User: The target is a two-component hybrid sensor and regulator from the bacterium Sandaracinus amylolyticus, possibly just one domain of it. Its sequence is: MQLEGITALVVDDHRDTLELAGMVLEWDGAHVLEAKSAEEALKLLDRNVVDVVVCDIYLPRLDGRAFVRELRRRHDQKREIPALAVSGDADPERVQLALDAGFDKFQAKPLDTDVLVEQVRRLVGR
The binder is a nanobody, numbered sequentially along the chain. The starting sequence, our first baseline, is: DVQLVESGGGLVQPGGSLRLSCAASESIVSDHIMAWYRQGPGEQRELVAVISTAGYTLYADSVKGRFTISRDNAKNMVYLLMSNLRPEDTAVYYCNRFRRPPWGQGTQVTVSS

Predicted starting complex, target first:
Amino acid sequence: MQLEGITALVVDDHRDTLELAGMVLEWDGAHVLEAKSAEEALKLLDRNVVDVVVCDIYLPRLDGRAFVRELRRRHDQKREIPALAVSGDADPERVQLALDAGFDKFQAKPLDTDVLVEQVRRLVGR
Amino acid sequence: DVQLVESGGGLVQPGGSLRLSCAASESIVSDHIMAWYRQGPGEQRELVAVISTAGYTLYADSVKGRFTISRDNAKNMVYLLMSNLRPEDTAVYYCNRFRRPPWGQGTQVTVSS
């Protein structure tokens, strides 16, 4: 399994997207932590080992860009966790704003499951 | 503990079809990703098919196009329709919530001429 031993944190407020991404990554051997908000995701980061984050840009209250800025501002090694942004808005300017906020890569919705696995694999050095 | 009971296995000729059923003792099917696994003689258990709560499905490459996973939330049932069966599909088949122990007894499928 390509992702055996990897813990992924998936953040999306839509249940179907969260479930699909989690199911696909778990099929390839990942352990998946799920969060429906940036606030929940930050709590999971505090309490768990996480090797990669897959995060929707548009979240209620604290959005994905604010989330990744908080991640990059940490004082521990978790600040270096690779982060994949996902969004239905693939406008190049929106993509660049996500990268500027601290995301390493971007994938447009609807998620291509093969592309998702490949991007996560590359981010974690597999 | 939730009990999951697999049934519908049997002896079948190559090219034949079977429908496996999975009955849960509690009303859990609607709220979980459900999966079928199999374990052939001397083999490790492998994931065969999954179905999400929204109905998205994934299949192992070895069964894609031949097997169909489905669910009936009202009856708390999961199904695996197997068609064009091959000798290499011979295994004990197990149903569970995706990546959840413990495993039930399974149902034996034997494909032999």
Where does it sit on the target, and how far can we trust what follows?

Model: The site is helical. It runs along target residues R15, D16, E19, L20, M23, V24, E26 and W27, with T113 and D114 beside them, so greasy side chains lie among charged ones. In the binder, I33 of CDR1 lies against the target's E19 and M23. From CDR2, V50 meets M23 and W27, S52 meets E19 and M23, and L58 covers M23, V24 and W27, while T53 hydrogen-bonds to R15 and E19. From CDR3, F98 reaches M23 and E26, and R99 holds E26. As for trust, every structure and every outcome here is a computer prediction, and nothing has been measured.

User: Trial 1 is a single substitution in CDR2, V50A. V50 rests against the target's M23 and W27. What does trimming it do?

Model: The modelled interface improves, and V50A joins the baseline. A50 keeps W27 but loses M23, while F98 now reaches W27 as well. Perhaps the smaller alanine leaves F98 more room there.

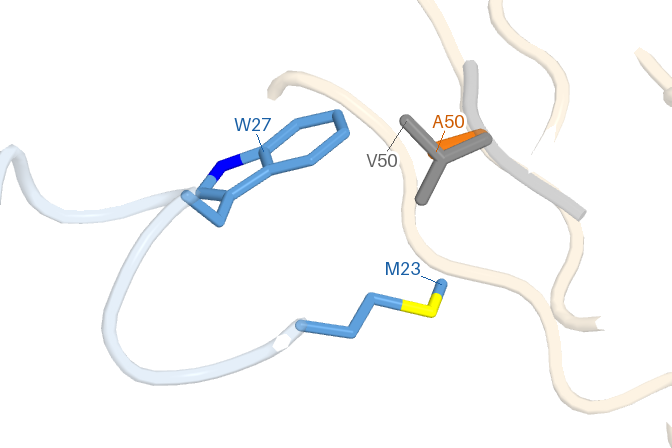
V50A, with the old side chain in gray, the new one in orange and target residues M23 and W27 in blue. In every panel, a dashed line is a polar contact in that particular model; the description keeps to bonds found in a majority of the models.

User: Trial 2 combines I33M, I51V, Y56W and F98L. I33 touches E19 and M23 on the target; I51 only grazes M23; Y56 lies on L20 and hydrogen-bonds to T113; F98 covers M23, E26 and W27. How does the set fare?

Model: It falls far behind in the prediction, so the baseline stands. The model no longer settles on a reliable way for the two proteins to dock, which leaves no new contacts to read. Swapping aromatic F98 for leucine may cost contact with M23 and W27, but four substitutions changed together and none can be singled out.

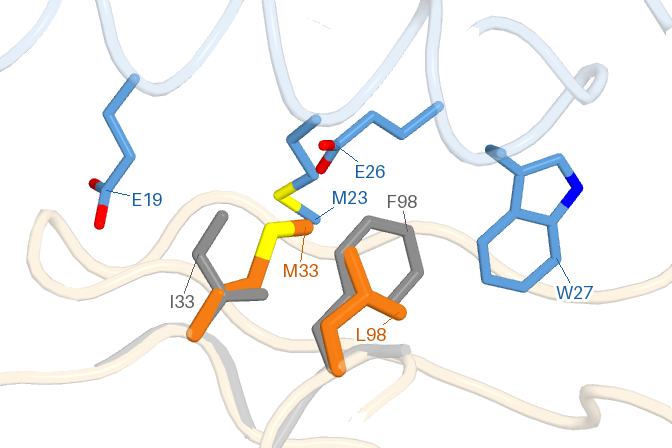
F98L and I33M, laid onto the earlier design's pose, near target residues E19, M23, E26 and W27.

User: Trial 3 is S52A, A54G and F98Y. S52 sits on the target's E19 and M23, A54 lightly brushes D16 and E19, and F98 has the contacts you just heard. Does adding a hydroxyl to that ring matter?

Model: The predicted effect of the set is strongly negative, and the baseline is kept. Y98 still meets M23 and gains a hydrogen bond to E26, but its contact with W27 goes. A52 and G54 hold nothing steadily, and A50 also loses W27. The polar hydroxyl may suit this greasy patch poorly, though the CDR2 substitutions could share the blame.

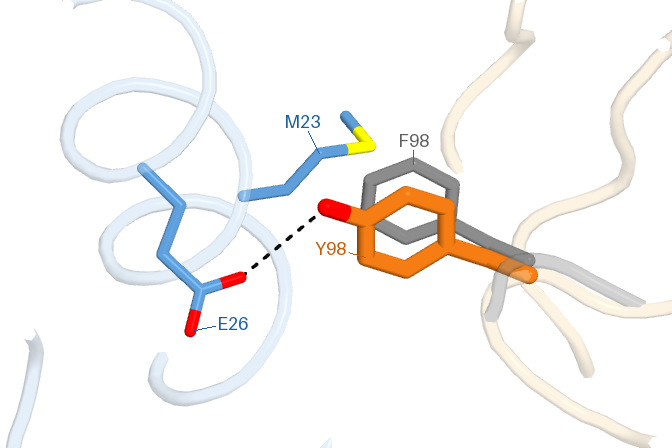
F98Y beside target residues M23 and E26, with the old binder laid onto the new pose.

User: Trial 4 brings I33L, S52T, Y56R and R99W. I33 and S52 both touch E19 and M23, Y56 touches L20 and T113, and R99 hydrogen-bonds to the backbone of the target's E26 while lying against it. What comes of these?

Model: Binding is predicted to weaken greatly, and the set is dropped. No dependable docking emerges. W99 gives up arginine's positive charge next to acidic E26, which may hurt, but the trial cannot separate that from the other three substitutions.

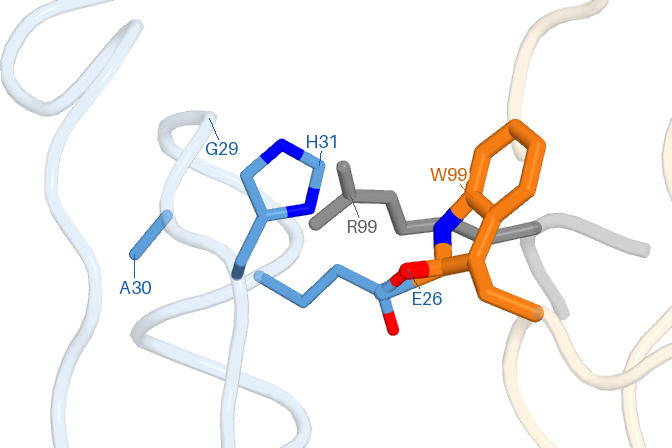
R99W near target residues E26, G29, A30 and H31.

User: Trial 5 is A50M, L58G, F98M and R99Y. A50 touches the target's W27, L58 covers M23, V24 and W27, F98 covers M23, E26 and W27, and R99 holds E26. Can the site absorb all that?

Model: Not according to the model: the interface deteriorates badly, with no trustworthy arrangement left, and the baseline is unchanged. L58G removes a whole side chain from a greasy contact, a plausible part of the loss, although the substitutions were never tested apart.

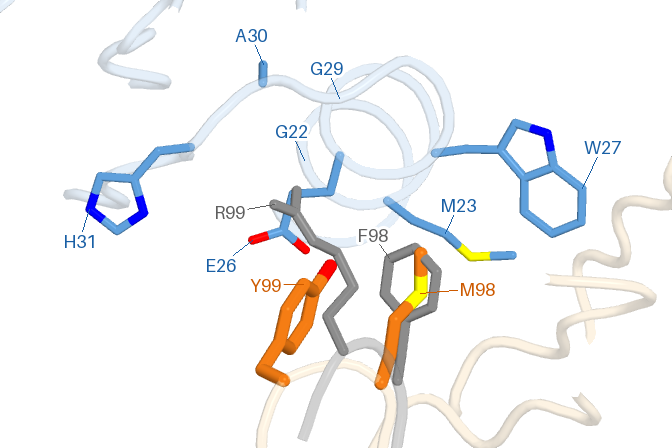
R99Y and F98M, laid onto the earlier design's pose, near target residues G22, M23, E26, W27, G29, A30 and H31.

User: Trial 6 is I33V, A54T and F98H. I33 meets the target's E19 and M23, A54 brushes D16 and E19, and F98 spans M23, E26 and W27. Is this gentler set tolerated?

Model: It comes out far behind in the prediction and is not carried forward. The binder shifts on the target. V33 gains D16 and L20, plus a hydrogen bond from its backbone to E19, and T53 picks up D16. Against that, H98 keeps only M23, and A50 loses W27. Histidine is more polar than phenylalanine, which may explain the poorer hold on the greasy patch.

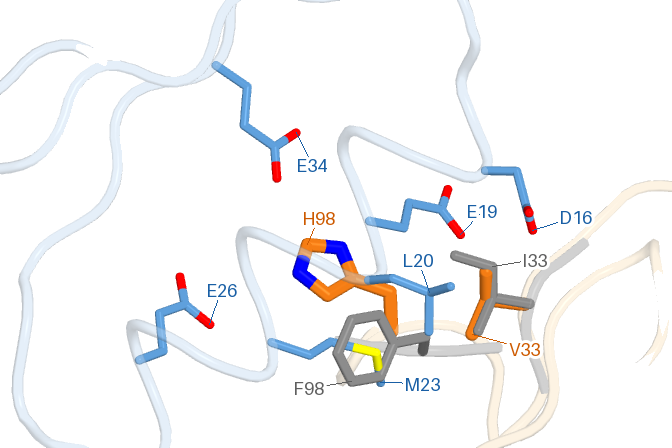
I33V and F98H near target residues D16, E19, L20, M23, E26 and E34, with the old binder laid onto the new pose.

User: Trial 7 is I51K, Y56P, L58Y and F98V. I51 grazes the target's M23, Y56 meets L20 and T113, L58 covers M23, V24 and W27, and F98 covers M23, E26 and W27. What is the result?

Model: The modelled interface deteriorates by a wide margin, so the baseline holds. There is no reliable pose to inspect. V98 is much smaller than phenylalanine and may fill less of the space by M23 and W27, but the effect belongs to the set.

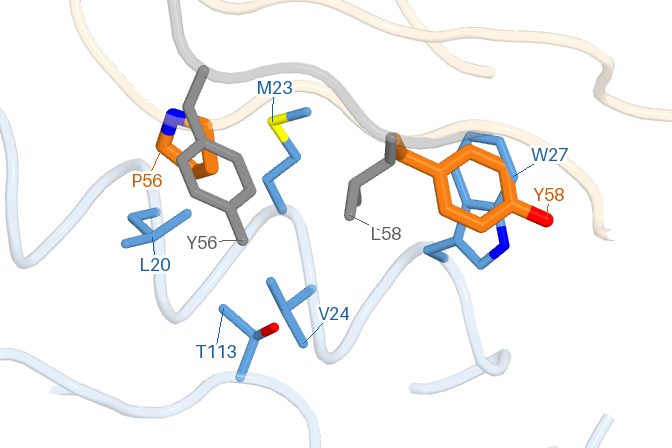
L58Y and Y56P, laid onto the earlier design's pose, near target residues L20, M23, V24, W27 and T113.

User: Trial 8 is L58I, Y59F and R99E. L58 covers the target's M23, V24 and W27, Y59 just reaches W27, and R99 hydrogen-bonds to E26's backbone and rests on that residue. Which way does it go?

Model: Binding is predicted to weaken, plainly though not drastically, and the baseline stays. I58 and F59 keep their predecessors' contacts, while E99 is left with only a slight touch on E26. Two negative charges facing each other probably repel, which makes R99E the likelier culprit, not a proven one.

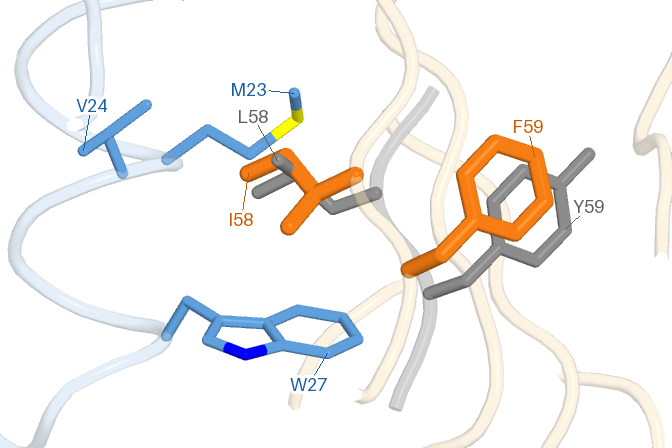
L58I and Y59F near target residues M23, V24 and W27.

User: Trial 9 is S52N, T53L and T57Y, all in CDR2. S52 touches the target's E19 and M23. T53 rests on E19 and hydrogen-bonds to it through both backbone and side chain. T57 has no steady contact. What happens?

Model: The prediction puts the set far behind, with no believable docking, and it is discarded. L53 cannot make a side-chain hydrogen bond to E19 as threonine does, a likely cost, but S52N and T57Y changed too.

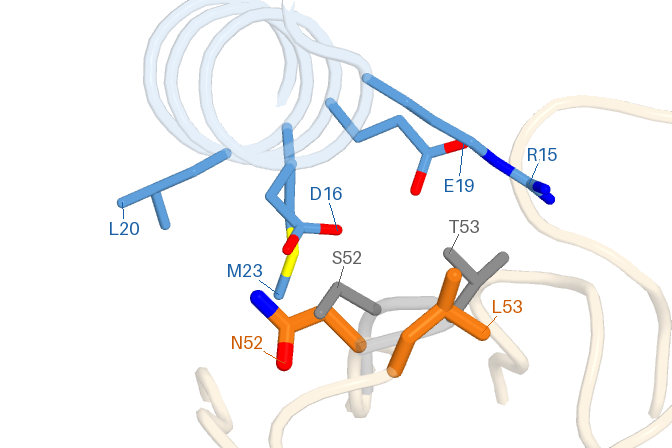
T53L and S52N near target residues R15, D16, E19, L20 and M23.

User: Trial 10 is T57A alone. T57 touches nothing steadily on the target. Does it matter?

Model: The predicted effect is neutral, and the baseline is kept without it. A57 has no steady contact either, which fits a position that contributes little directly.

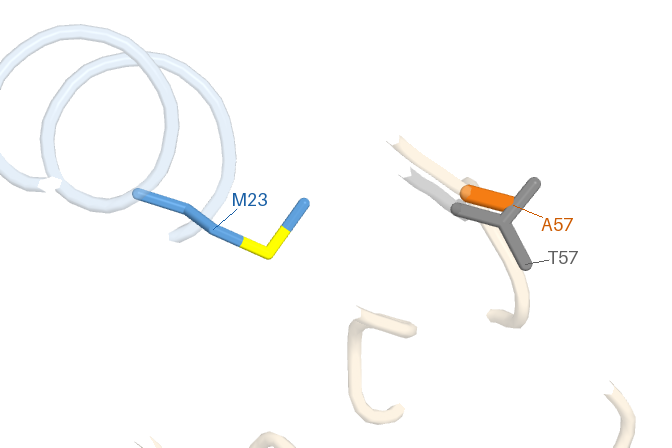
T57A, with target residue M23 drawn.

User: Trial 11 is S52T, Y56D, T57A and R99L. S52 rests on the target's E19 and M23, Y56 on L20 with a hydrogen bond to T113, T57 on nothing, and R99 on E26 with its backbone hydrogen bond. Is that a good trade?

Model: This set comes out ahead in the prediction and becomes the new baseline. T52 keeps E19 and M23, D56 keeps L20, and L99 still lies against E26. Yet the hydrogen bonds from positions 56 and 99 are gone, so the contacts don't explain the gain, nor show which substitution brings it.

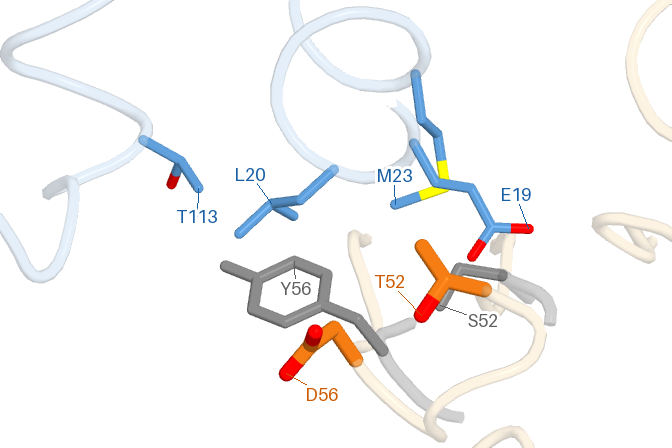
S52T and Y56D near target residues E19, L20, M23 and T113.

User: Trial 12 is Y59E. Y59, at the end of CDR2, makes only slight contact with the target's W27. What does a negative charge do there?

Model: Nothing noticeable: predicted binding is about level, and the baseline remains as it was. E59 touches W27 just as lightly, consistent with a position at the margin of the interface.

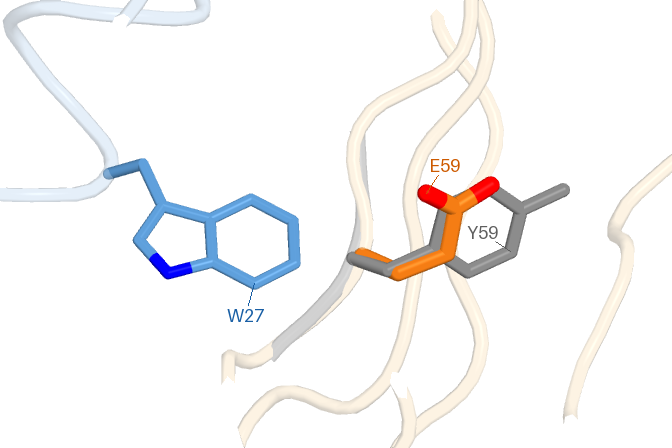
Y59E beside target residue W27.

User: Trial 13 is A57T, F98Y, L99R and P101G. A57 and P101 have no steady contact, F98 covers the target's M23, E26 and W27, and L99 lies on E26. Does returning the arginine help?

Model: The modelled interface deteriorates sharply, and the set is rejected. R99 does form a salt bridge with E26, and Y98 a hydrogen bond to it. But Y98 loses W27, as does A50, and T52 no longer rests on E19. The added polarity at position 98 may outweigh the new charge pairing, though four substitutions are entangled.

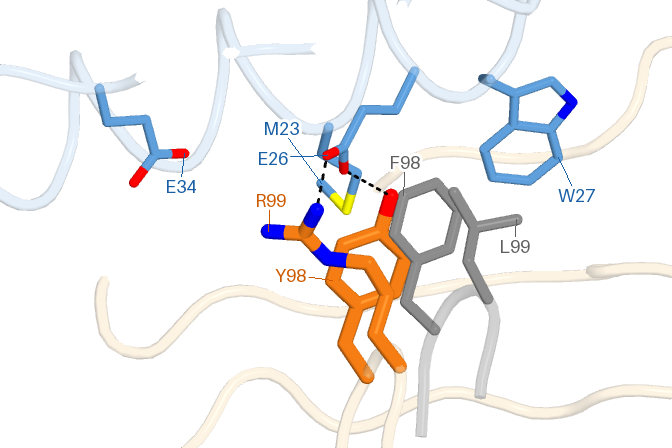
F98Y and L99R near target residues M23, E26, W27 and E34.

User: Trial 14 is I33H, T53H and F98S. I33 touches the target's E19 and M23, T53 rests on and hydrogen-bonds to E19, and F98 covers M23, E26 and W27. What then?

Model: Binding is predicted to weaken severely, no firm pose survives, and the baseline is retained. Serine is small and polar where phenylalanine was large and greasy, a probable loss, with the two histidines as possible partners in it.

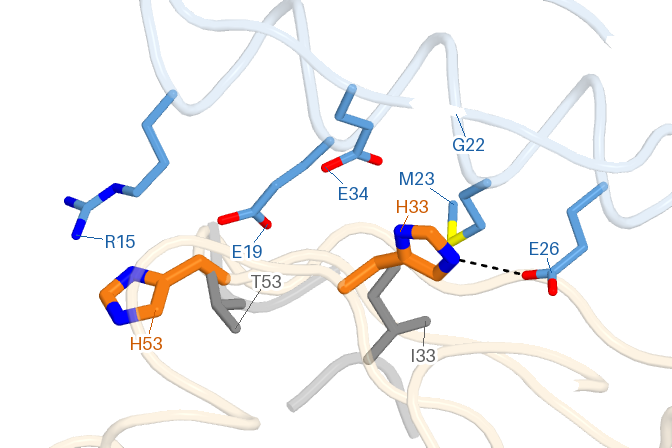
I33H and T53H near target residues R15, E19, G22, M23, E26 and E34.

User: Trial 15 is H32N, D56S and P101G. H32 and P101 touch nothing steadily, and D56 lies against the target's L20. What do these do?

Model: The predicted effect is positive, and all three enter the baseline. N32 and G101 remain without steady contacts, and S56 makes only slight contact with L20 and M23, while T52 now reaches L20. That small gain hardly accounts for the result, and the credit can't be divided.

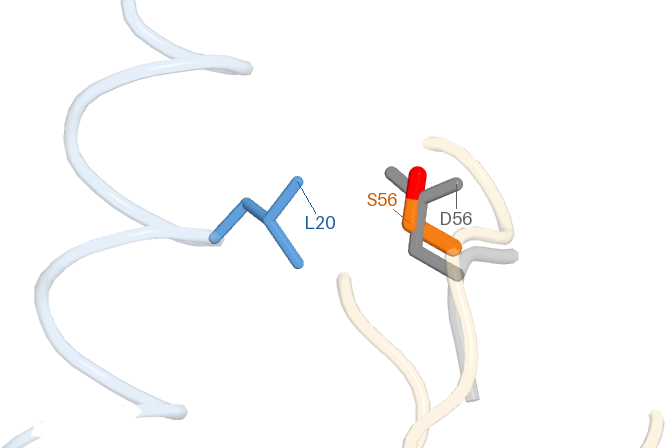
D56S beside target residue L20.

User: Trial 16 is A50G, S56R, L58E and F98N. In this baseline A50 touches the target's M23 and W27, S56 grazes L20 and M23, L58 covers V24, W27 and T113, and F98 covers M23, E26 and W27. How does it do?

Model: It lands far behind in the prediction, with the docking unresolved, so the baseline carries on. L58E puts a charge where a greasy side chain met V24 and W27, a likely contributor among four.

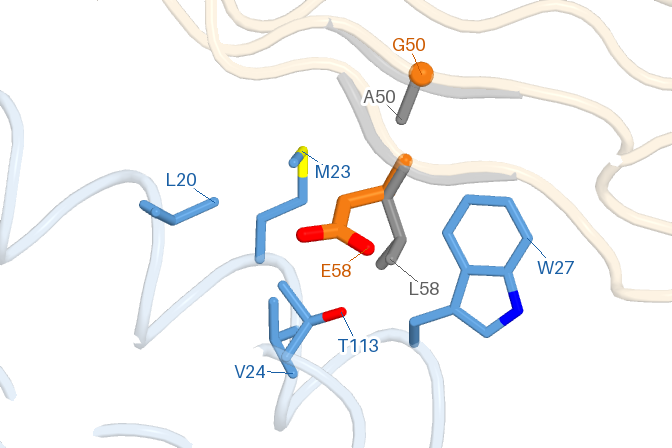
L58E and A50G, laid onto the earlier design's pose, near target residues L20, M23, V24, W27 and T113.

User: Trial 17 is S56Y alone. S56 only grazes the target's L20 and M23. Does a large ring do better?

Model: The prediction calls it even, and S56 stays in the baseline. Y56 settles against L20 and T113, so it touches more firmly without predicted benefit. The contacts don't say why.

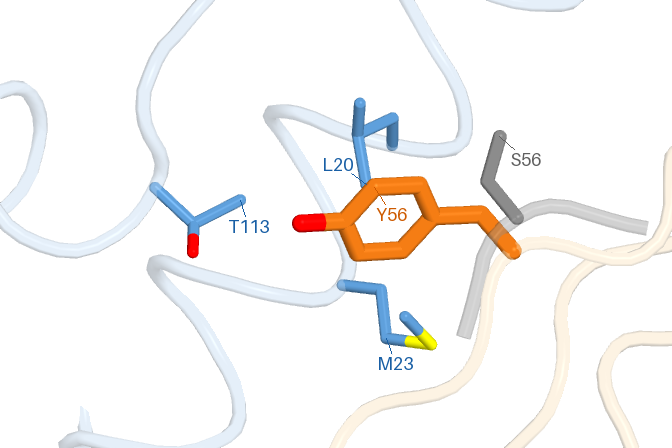
S56Y near target residues L20, M23 and T113.

User: Trial 18 is I51Y, S56D, L58M and F98L. I51 and S56 make slight contacts, L58 covers the target's V24, W27 and T113, and F98 covers M23, E26 and W27. What is the verdict?

Model: The modelled interface deteriorates heavily, no dependable pose remains, and the baseline is unchanged. Losing the aromatic ring at position 98 may contribute, but the set cannot be untangled.

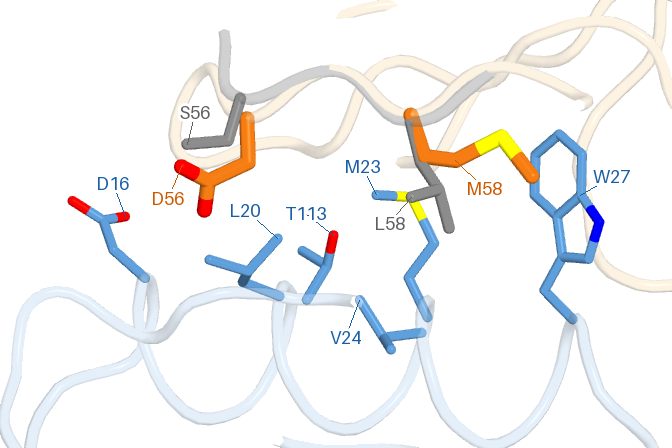
L58M and S56D, laid onto the earlier design's pose, near target residues D16, L20, M23, V24, W27 and T113.

User: So which design is best overall?

Model: The one from trial 15, predicted to bind far more strongly than the start. It carries H32N, V50A, S52T, Y56S, T57A, R99L and P101G. Its sequence is: DVQLVESGGGLVQPGGSLRLSCAASESIVSDNIMAWYRQGPGEQRELVAAITTAGSALYADSVKGRFTISRDNAKNMVYLLMSNLRPEDTAVYYCNRFLRGPWGQGTQVTVSS

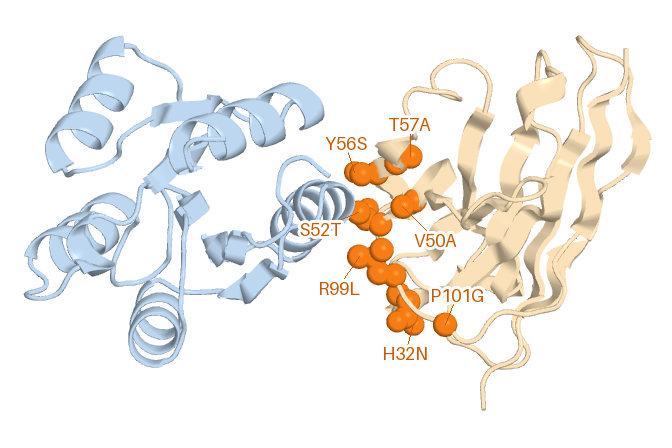
The whole final complex, with the target in pale blue, the binder in pale orange and the side chains that differ from the start as orange spheres.

User: What does this target want from a binder?

Model: The predictions favor a greasy core with a few polar holds around it. F98 is the clearest case: it covers the target's M23, E26 and W27, and every set that replaces it, whether with aliphatic, polar or tyrosine side chains, falls far behind. It never changes alone, so this is strong suspicion, not proof. Keep a large, apolar aromatic there.

L58 also favors staying leucine, against V24 and W27; even isoleucine, which keeps the contacts, appears only in a weaker set. I33 is best left alone too, with the same caution about mixed sets. At position 50, small but not absent is the safest reading: alanine beats valine on its own, while glycine and methionine appear only in failing sets.

Near E19, keep T53, which hydrogen-bonds to it. Threonine at 52 sits well in the final design, though it also appears in one failed set. Near E26, leucine at 99 belongs to the best design, and glutamate is best avoided because like charges probably repel. An arginine salt bridge there did not rescue its set.

Positions 56, 57 and 59 look more forgiving, since single substitutions there change little, so they are poor places to seek large gains. Above all, the predictions favor protecting the greasy contacts with M23 and W27 before adding polar ones.